# Side-chain replacements in a nanobody against the Doc toxin

The target was the death on curing protein, or Doc toxin, from Pseudomonadota, and the sequence used may cover only one domain of it. The site was largely helical. It combined nonpolar and aromatic side chains with charged ones of both signs, and included a loop glycine. The binder was a nanobody (VHH) of 125 residues.

Target sequence: MTSAVQWEKQAQADREAIFRYLYKEAGLAVASATDDRFVSMADILQDNPQAGVKAGKTEKQRKLVVPRFPFIIVYAVEEQVVRILRVLHTSRKIAGHYRKS

Starting nanobody sequence: QVQLQESGGGLVQAGGSLRLSCAASGHTSSIVAIGWFRQAPGKEREFVGAIIARFGNTSYADSVKDRFTISRDNAKNTVYLEMNNLKPEDTAVYYCAAMLRPSNLLARPEKYDYWGQGTQVTVSS

Backbone model:
């Protein structure tokens, strides 16, 4: 059974912040490839909603490490929907700060 | 394939304003950036500015960055170049161009895969 993938507003904001940061720091090719990777990882969850590890306080919340990139995708698994909640940097706590000066 | 068509060119007095449109059709979901370039007679093609499709980031050549603004209407697949405080040296044929494969080199014409036919802008003194 294939789940629908929904990007929550905060997850879309995370993607934009990461994209703008990487564009400044590493250029369009790197920023685009990174965001493409987020989209492709989310698409994998359509058929494999249990691919990430359980995370957080609810049984429905999971996190998926993005291979070769320092990011995780936080999502919730519901009956027919995978909701992408956040895209976060793994190597440091950057709550609300997706760019370096 | 992507087709681009510029419109909105014309004659304007110095200090005036003009808005150009670049309408995109065809496989527009593949466009990663739209660039604006201009070419005056006897001169090389010059980068004016660009907009990144994914999240709307813009960049501009230094010569225009305080006077020109790039914006878009995604529903119409159209990018705009708003030109303010025009000067005679802004006289040129203006082209929009589409980049399909990401490159850091937004100002390089060879990085753009599809080009419009151009629209003439003439700024009189």
């Amino acid at each position: 059974m294939t789940s629908a993938v929904q990007w929550e507003k905060q997850a879309q904001a995370d993607r934009e912040a990461i994209f703008r940061y990487l564009y400044k720091e590493a250029g369009l090719a790197v920023a685009s490839a990174t965001d493409d990777r987020f989209v492709s990882m989310a698409d994998i969850l359509q058929d494999n909603p249990q691919a990430g590890v359980k995370a957080g306080k609810t049984e429905k919340q999971r996190k998926l490490v993005v291979p070769r990139f320092p990011f995780i995708i936080v999502y919730a698994v519901e009956e027919q929907v995978v909701r992408i909640l956040r895209v976060l940097h793994t190597s440091r706590k950057i709550a609300g700060h997706y760019r370096k000066s | 394939q992507v087709q681009l068509q510029e419109s909105g060119g014309g004659l304007v007095q110095a200090g005036g304003s003009l808005r150009l449109s670049c309408a995109a059709s065809g496989h527009t979901s593949s466009i990663v950036a739209i660039g604006w370039f201009r070419q005056a007679p006897g001169k090389e093609r010059e980068f004016v500015g660009a907009i990144i499709a994914r999240f709307g980031n813009t960049s501009y050549a230094d010569s225009v960055k305080d006077r020109f603004t790039i914006s878009r209407d995604n529903a119409k697949n159209t990018v705009y170049l708003e030109m303010n405080n025009l000067k005679p040296e802004d006289t040129a044929v203006y082209y929009c161009a589409a980049m399909l494969r990401p490159s850091n080199l937004l100002a390089r014409p060879e990085k753009y895969d599809y080009w419009g036919q151009g629209t003439q802008v003439t700024v009189s003194s």

Residues are numbered sequentially along each chain, without an antibody numbering scheme. All structures and binding outcomes described here were computed, and none was measured in an experiment.

In the starting model, the nanobody met the target through its CDR2 and CDR3 loops. In CDR2, Ile52, Arg54 and Phe55 surrounded the target's Phe19, while Asn57 lay against the target's Arg20. In CDR3, Pro102 and Asn104 met the target's stretch from Gly27 to Ala29. Each trial made one replacement in the best design so far, called the template, and was compared with it.

## Trial 1: serine 103 to valine

Changing serine 103 to valine in CDR3 left the modelled interaction about as strong as before. The serine had only grazed the target's Leu28, and the valine did the same. A branched nonpolar group gains little unless it is buried, and this position seemed too peripheral for that. The starting design remained the template.

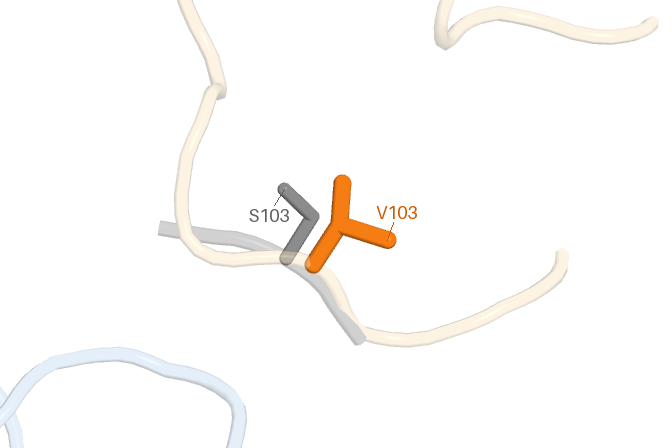
Serine 103 to valine, with the old side chain gray and the new one orange; target residues are blue in the close-ups, but none lies near enough to be drawn here. Only one of the repeated predictions is pictured each time, with dashes for its possible hydrogen bonds; the text counts only contacts that most of the models share.

## Trial 2: asparagine 104 to tyrosine

With asparagine 104 changed to tyrosine in CDR3, the modelled interaction became much weaker. The asparagine had rested against the target's Gly27 and formed a hydrogen bond to the backbone of Leu28. The variant could not be placed reliably on the target, so its contacts were unknown. A small amide suits a close approach to exposed backbone, and a bulky ring plausibly could not take its place. Asn104 was retained.

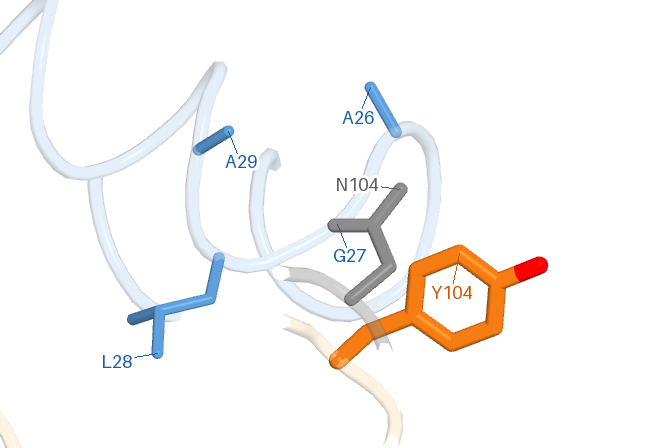
Asparagine 104 to tyrosine, shown with the target's Ala26, Gly27, Leu28 and Ala29.

## Trial 3: leucine 106 to asparagine

Replacing leucine 106 with asparagine in CDR3 was expected neither to help nor to hurt. The leucine had brushed the target's Tyr23 and Leu28, and the asparagine kept only the faint contact with Tyr23. Since a polar group served about as well, the leucine probably supplied little hydrophobic burial. The template was unchanged.

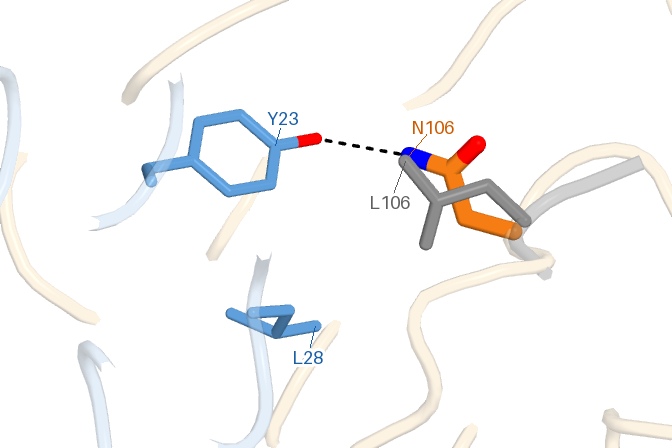
Leucine 106 to asparagine, shown with the target's Tyr23 and Leu28.

## Trial 4: serine 103 to threonine

The change of serine 103 to threonine made no appreciable difference to predicted binding. Threonine keeps the hydroxyl and adds a methyl group, but like serine it only skimmed the target's Leu28. The extra carbon apparently found nothing to fill, and the replacement was not adopted.

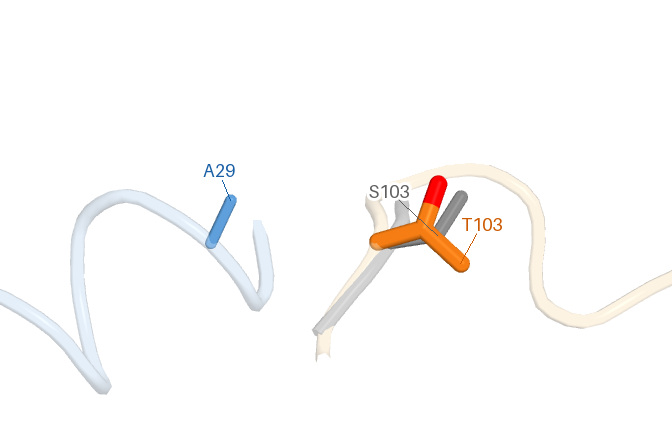
Serine 103 to threonine, shown with the target's Ala29.

## Trial 5: asparagine 57 to isoleucine

When asparagine 57 was changed to isoleucine in CDR2, the modelled interaction became stronger. The asparagine had lain against the target's Arg20. The isoleucine kept that contact and also reached the target's Phe19, joining the binder residues already gathered around that ring.

Although arginine ends in a charge, its stem is a hydrocarbon chain. Together with a neighbouring phenylalanine it can offer a nonpolar surface, which probably suited isoleucine better than a polar amide. The Ile57 variant became the template.

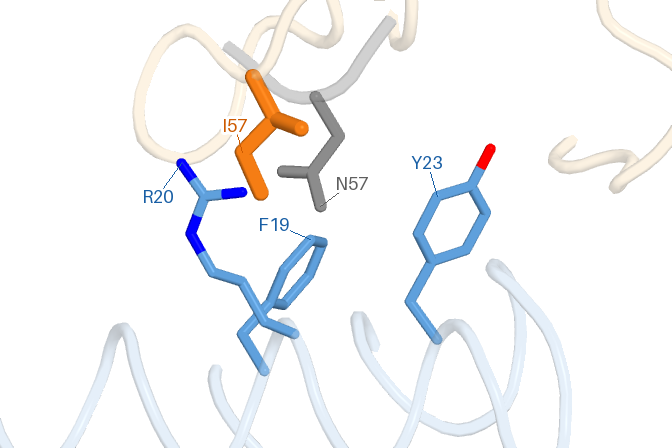
Asparagine 57 to isoleucine, shown with the target's Phe19, Arg20 and Tyr23.

## Trial 6: phenylalanine 55 to leucine

Exchanging phenylalanine 55 for leucine in CDR2 was expected to hurt binding severely. The phenylalanine had spanned the target's Arg15, Glu16, Phe19 and Asp35. The leucine kept Glu16 and Phe19 and picked up Arg20, but no longer reached Arg15 or Asp35. Next door, the binder's Arg54 lost its contact with the target's Ser32, including the backbone hydrogen bond, and came close to the like charge of the target's Arg15.

Hydrophobicity alone was therefore not enough. The broad, flat ring probably covered this surface in a way that leucine could not, and it may also have helped to position its neighbour. Phe55 stayed.

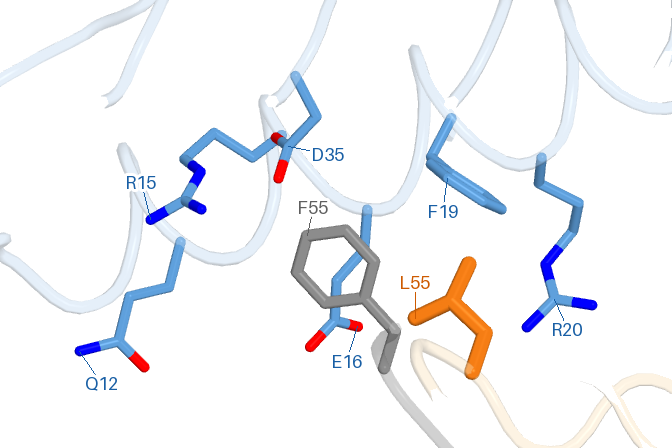
Phenylalanine 55 to leucine, shown with the target's Gln12, Arg15, Glu16, Phe19, Arg20 and Asp35.

## Trial 7: serine 103 to histidine

After serine 103 was changed to histidine, the modelled interaction was essentially unaltered. Even the larger imidazole ring made only the same glancing contact with the target's Leu28, suggesting that the side chain had free space around it. The template kept its serine.

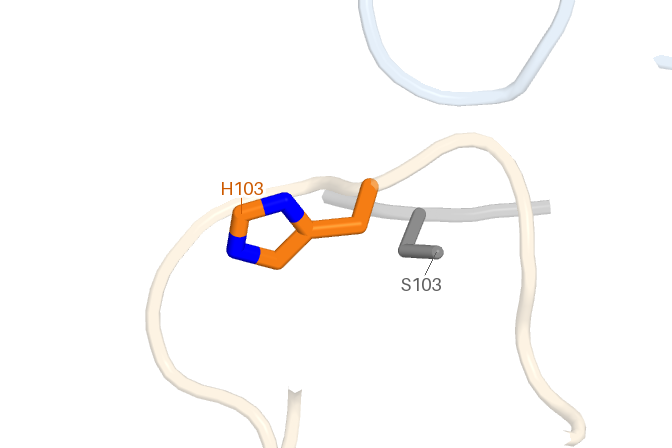
Serine 103 to histidine, with no target residue near enough to be drawn.

## Trial 8: leucine 106 to phenylalanine

Changing leucine 106 to phenylalanine had no clear effect on predicted binding. In this template the leucine only brushed the target's Tyr23, whereas the phenylalanine settled against both Tyr23 and Leu28. These looked like suitable partners for an aromatic ring, and the contacts did not explain why no benefit followed. Leu106 was retained.

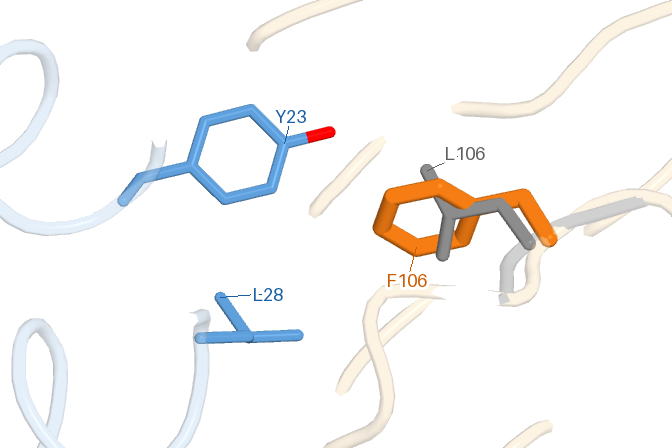
Leucine 106 to phenylalanine, shown with the target's Tyr23 and Leu28.

## Trial 9: isoleucine 52 to valine

The modelled interaction held roughly steady when isoleucine 52 was shortened to valine in CDR2. The isoleucine had touched the target's Phe19, Tyr23 and Leu28. The valine lost Tyr23 but preserved the other contacts, so a branched nonpolar group between Phe19 and Leu28 appeared sufficient. The template was left as it was.

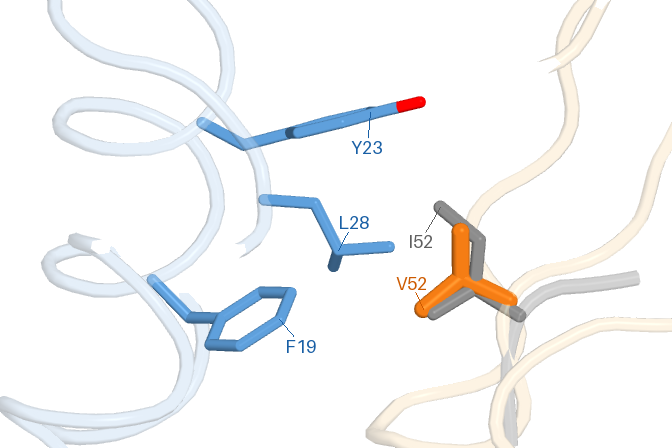
Isoleucine 52 to valine, shown with the target's Phe19, Tyr23 and Leu28.

## Trial 10: isoleucine 57 to phenylalanine

Replacing isoleucine 57 with phenylalanine weakened the modelled interaction. Both side chains lay against the target's Phe19 and Arg20, but contacts shifted elsewhere. The binder's Ile52 lost the target's Tyr23, and its Arg54 no longer rested on the target's Ser32. In CDR3, Pro102 gave up the target's Leu28 and gained Ser32, while Asn104 added a hydrogen bond to the backbone of the target's Ala29.

The larger ring may have nudged the nanobody into a poorer overall fit, although no single shift could be held responsible. Ile57 remained in the template.

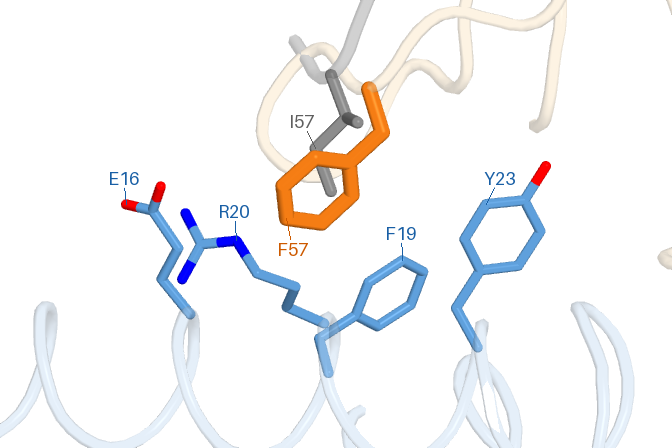
Isoleucine 57 to phenylalanine, shown with the target's Glu16, Phe19, Arg20 and Tyr23.

## Trial 11: isoleucine 57 to glutamate

A change of isoleucine 57 to glutamate was expected to hurt greatly. The glutamate formed a salt bridge with the target's Arg20, but gave up the isoleucine's close fit against Phe19 and Arg20. An exposed salt bridge competes with water and often contributes little, so it probably could not repay the lost nonpolar contact. Across the residues tried here, a compact hydrophobic side chain seemed the best match, and Ile57 was kept.

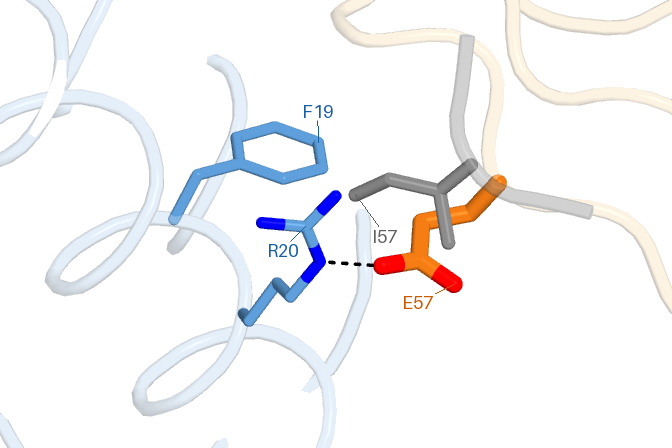
Isoleucine 57 to glutamate, shown with the target's Phe19 and Arg20.

## Trial 12: arginine 54 to lysine

Changing arginine 54 to lysine in CDR2 strengthened the modelled interaction. Like the arginine, the lysine lay against the target's Phe19, Ser32 and Asp35 and formed salt bridges with Asp35 and Asp36. It lost the hydrogen bond to the backbone of Ser32, however, and its charge sat near the target's positive Arg15.

The contacts did not account for the gain, though the slimmer lysine may have fitted more easily beside the aspartates. The result also suggested that the similar changes around Arg54 in trial 6 were not the main cause of that loss. The variant carrying Ile57 and Lys54 became the template.

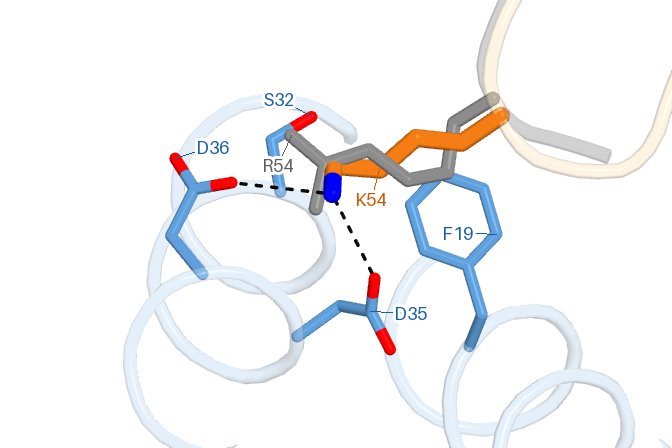
Arginine 54 to lysine, shown with the target's Phe19, Ser32, Asp35 and Asp36.

## Trial 13: serine 103 to threonine

On the template with Ile57 and Lys54, changing serine 103 to threonine left predicted binding about level. Either residue made only marginal contact with the target's Leu28, as in trial 4. The altered CDR2 had apparently given this position no new role, and Ser103 was kept.

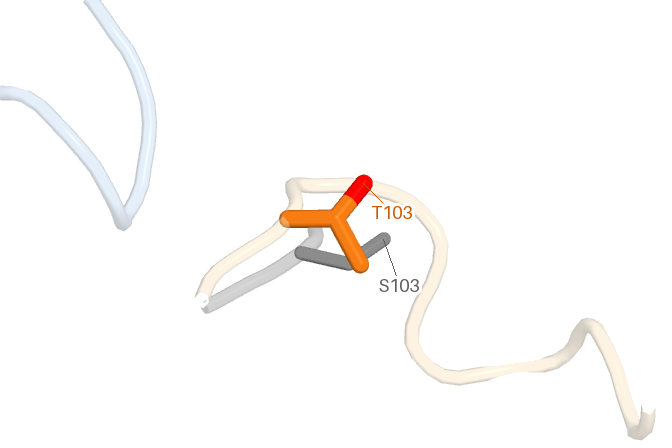
Serine 103 to threonine, with no target residue lying within drawing range.

## Trial 14: proline 102 to isoleucine

Replacing proline 102 with isoleucine in CDR3 was expected to be neutral for binding. The isoleucine took over the proline's contacts with the target's Leu28 and Ala29. Elsewhere, the binder's Ile57 gained contact with the target's Tyr23, and its Asn104 formed a hydrogen bond to the backbone of the target's Ala29. Val32 in CDR1 lost its contact with the target's Leu28. These small exchanges may have balanced out, and the template kept Pro102.

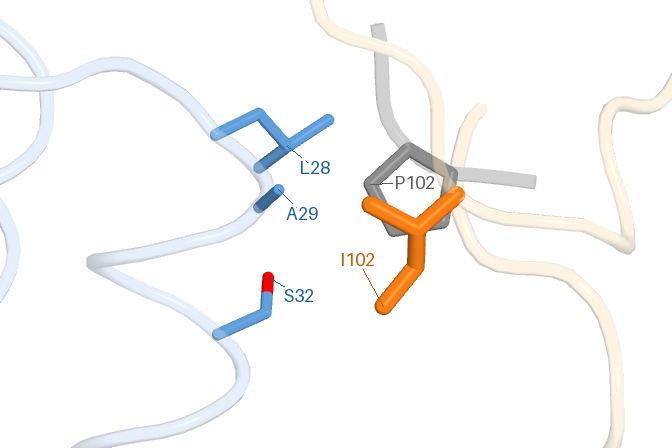
Proline 102 to isoleucine, shown with the target's Leu28, Ala29 and Ser32.

## Trial 15: proline 102 to alanine

With proline 102 changed to alanine, the modelled interaction became neither stronger nor weaker. Even this small side chain maintained contact with the target's Leu28 and Ala29. Together with the isoleucine result, this suggested that modest nonpolar contact was enough and that proline's rigid ring was dispensable. The replacement was not carried forward.

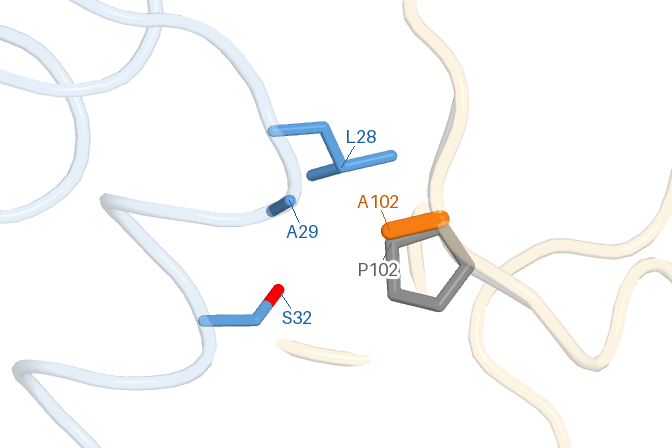
Proline 102 to alanine, shown with the target's Leu28, Ala29 and Ser32.

## Trial 16: phenylalanine 55 to asparagine

The change of phenylalanine 55 to asparagine made the modelled interaction far weaker. The ring had covered the target's Arg15, Glu16, Phe19 and Asp35, and without it the position of the nanobody was too uncertain to assign contacts. Although much of that surface is charged, a small polar amide was no substitute. As with leucine, the loss of a broad aromatic face was the likely cause. Phe55 was retained.

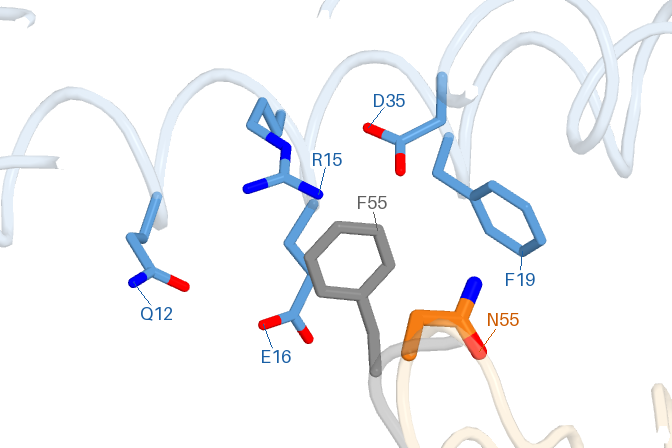
Phenylalanine 55 to asparagine, with the variant laid onto the earlier design's pose beside the target's Gln12, Arg15, Glu16, Phe19 and Asp35.

## Trial 17: asparagine 104 to tyrosine

Changing asparagine 104 to tyrosine on the template with Ile57 and Lys54 was expected to hurt badly. The tyrosine made only slight contact with the target's Gly27, and the asparagine's hydrogen bond to the backbone of Leu28 was gone. This agreed with trial 2 and supported the inference that a large ring could not reproduce the amide's close approach to the backbone. The template was unchanged.

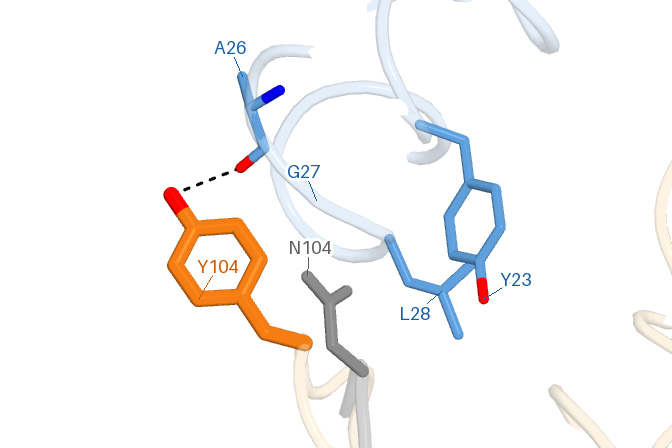
Asparagine 104 to tyrosine, shown with the target's Tyr23, Ala26, Gly27 and Leu28.

## The final design

The best design was the template from trial 12, which carried asparagine 57 to isoleucine and arginine 54 to lysine, both in CDR2. Its predicted binding was much stronger than that of the starting nanobody, and confidence in its modelled interface was moderate.

Final nanobody sequence: QVQLQESGGGLVQAGGSLRLSCAASGHTSSIVAIGWFRQAPGKEREFVGAIIAKFGITSYADSVKDRFTISRDNAKNTVYLEMNNLKPEDTAVYYCAAMLRPSNLLARPEKYDYWGQGTQVTVSS

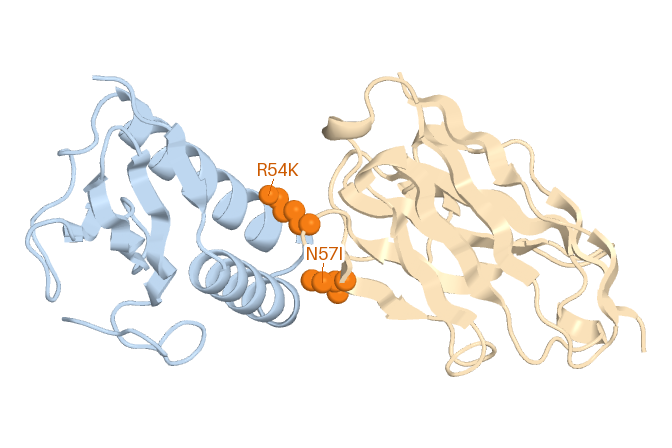
The whole final complex, with the target pale blue, the binder pale orange and the side chains that differ from the start as orange spheres.

## What the target wants from a binder

The predictions favored a CDR2 that enclosed the target's Phe19. They preferred an aromatic ring at binder position 55, reaching from the target's Arg15 to Asp35, and a compact hydrophobic side chain at 57, against Phe19 and Arg20. At 54, lysine was favored over arginine as the partner for the target's Asp35 and Asp36, although no uncharged residue was tried. Either isoleucine or valine served at 52, between the target's Phe19 and Leu28.

In CDR3, the predictions favored keeping Asn104, with its hydrogen bond to the target's backbone at Leu28. Position 102 accepted nonpolar residues of different sizes, while 103 and 106 tolerated every replacement tried and gained from none.

The replacements to avoid, as predicted, were leucine or asparagine at 55, phenylalanine or glutamate at 57, and tyrosine at 104. An added contact or salt bridge was not enough on its own, and the models favored side chains whose size and shape preserved the fit around the target's Phe19 and Leu28.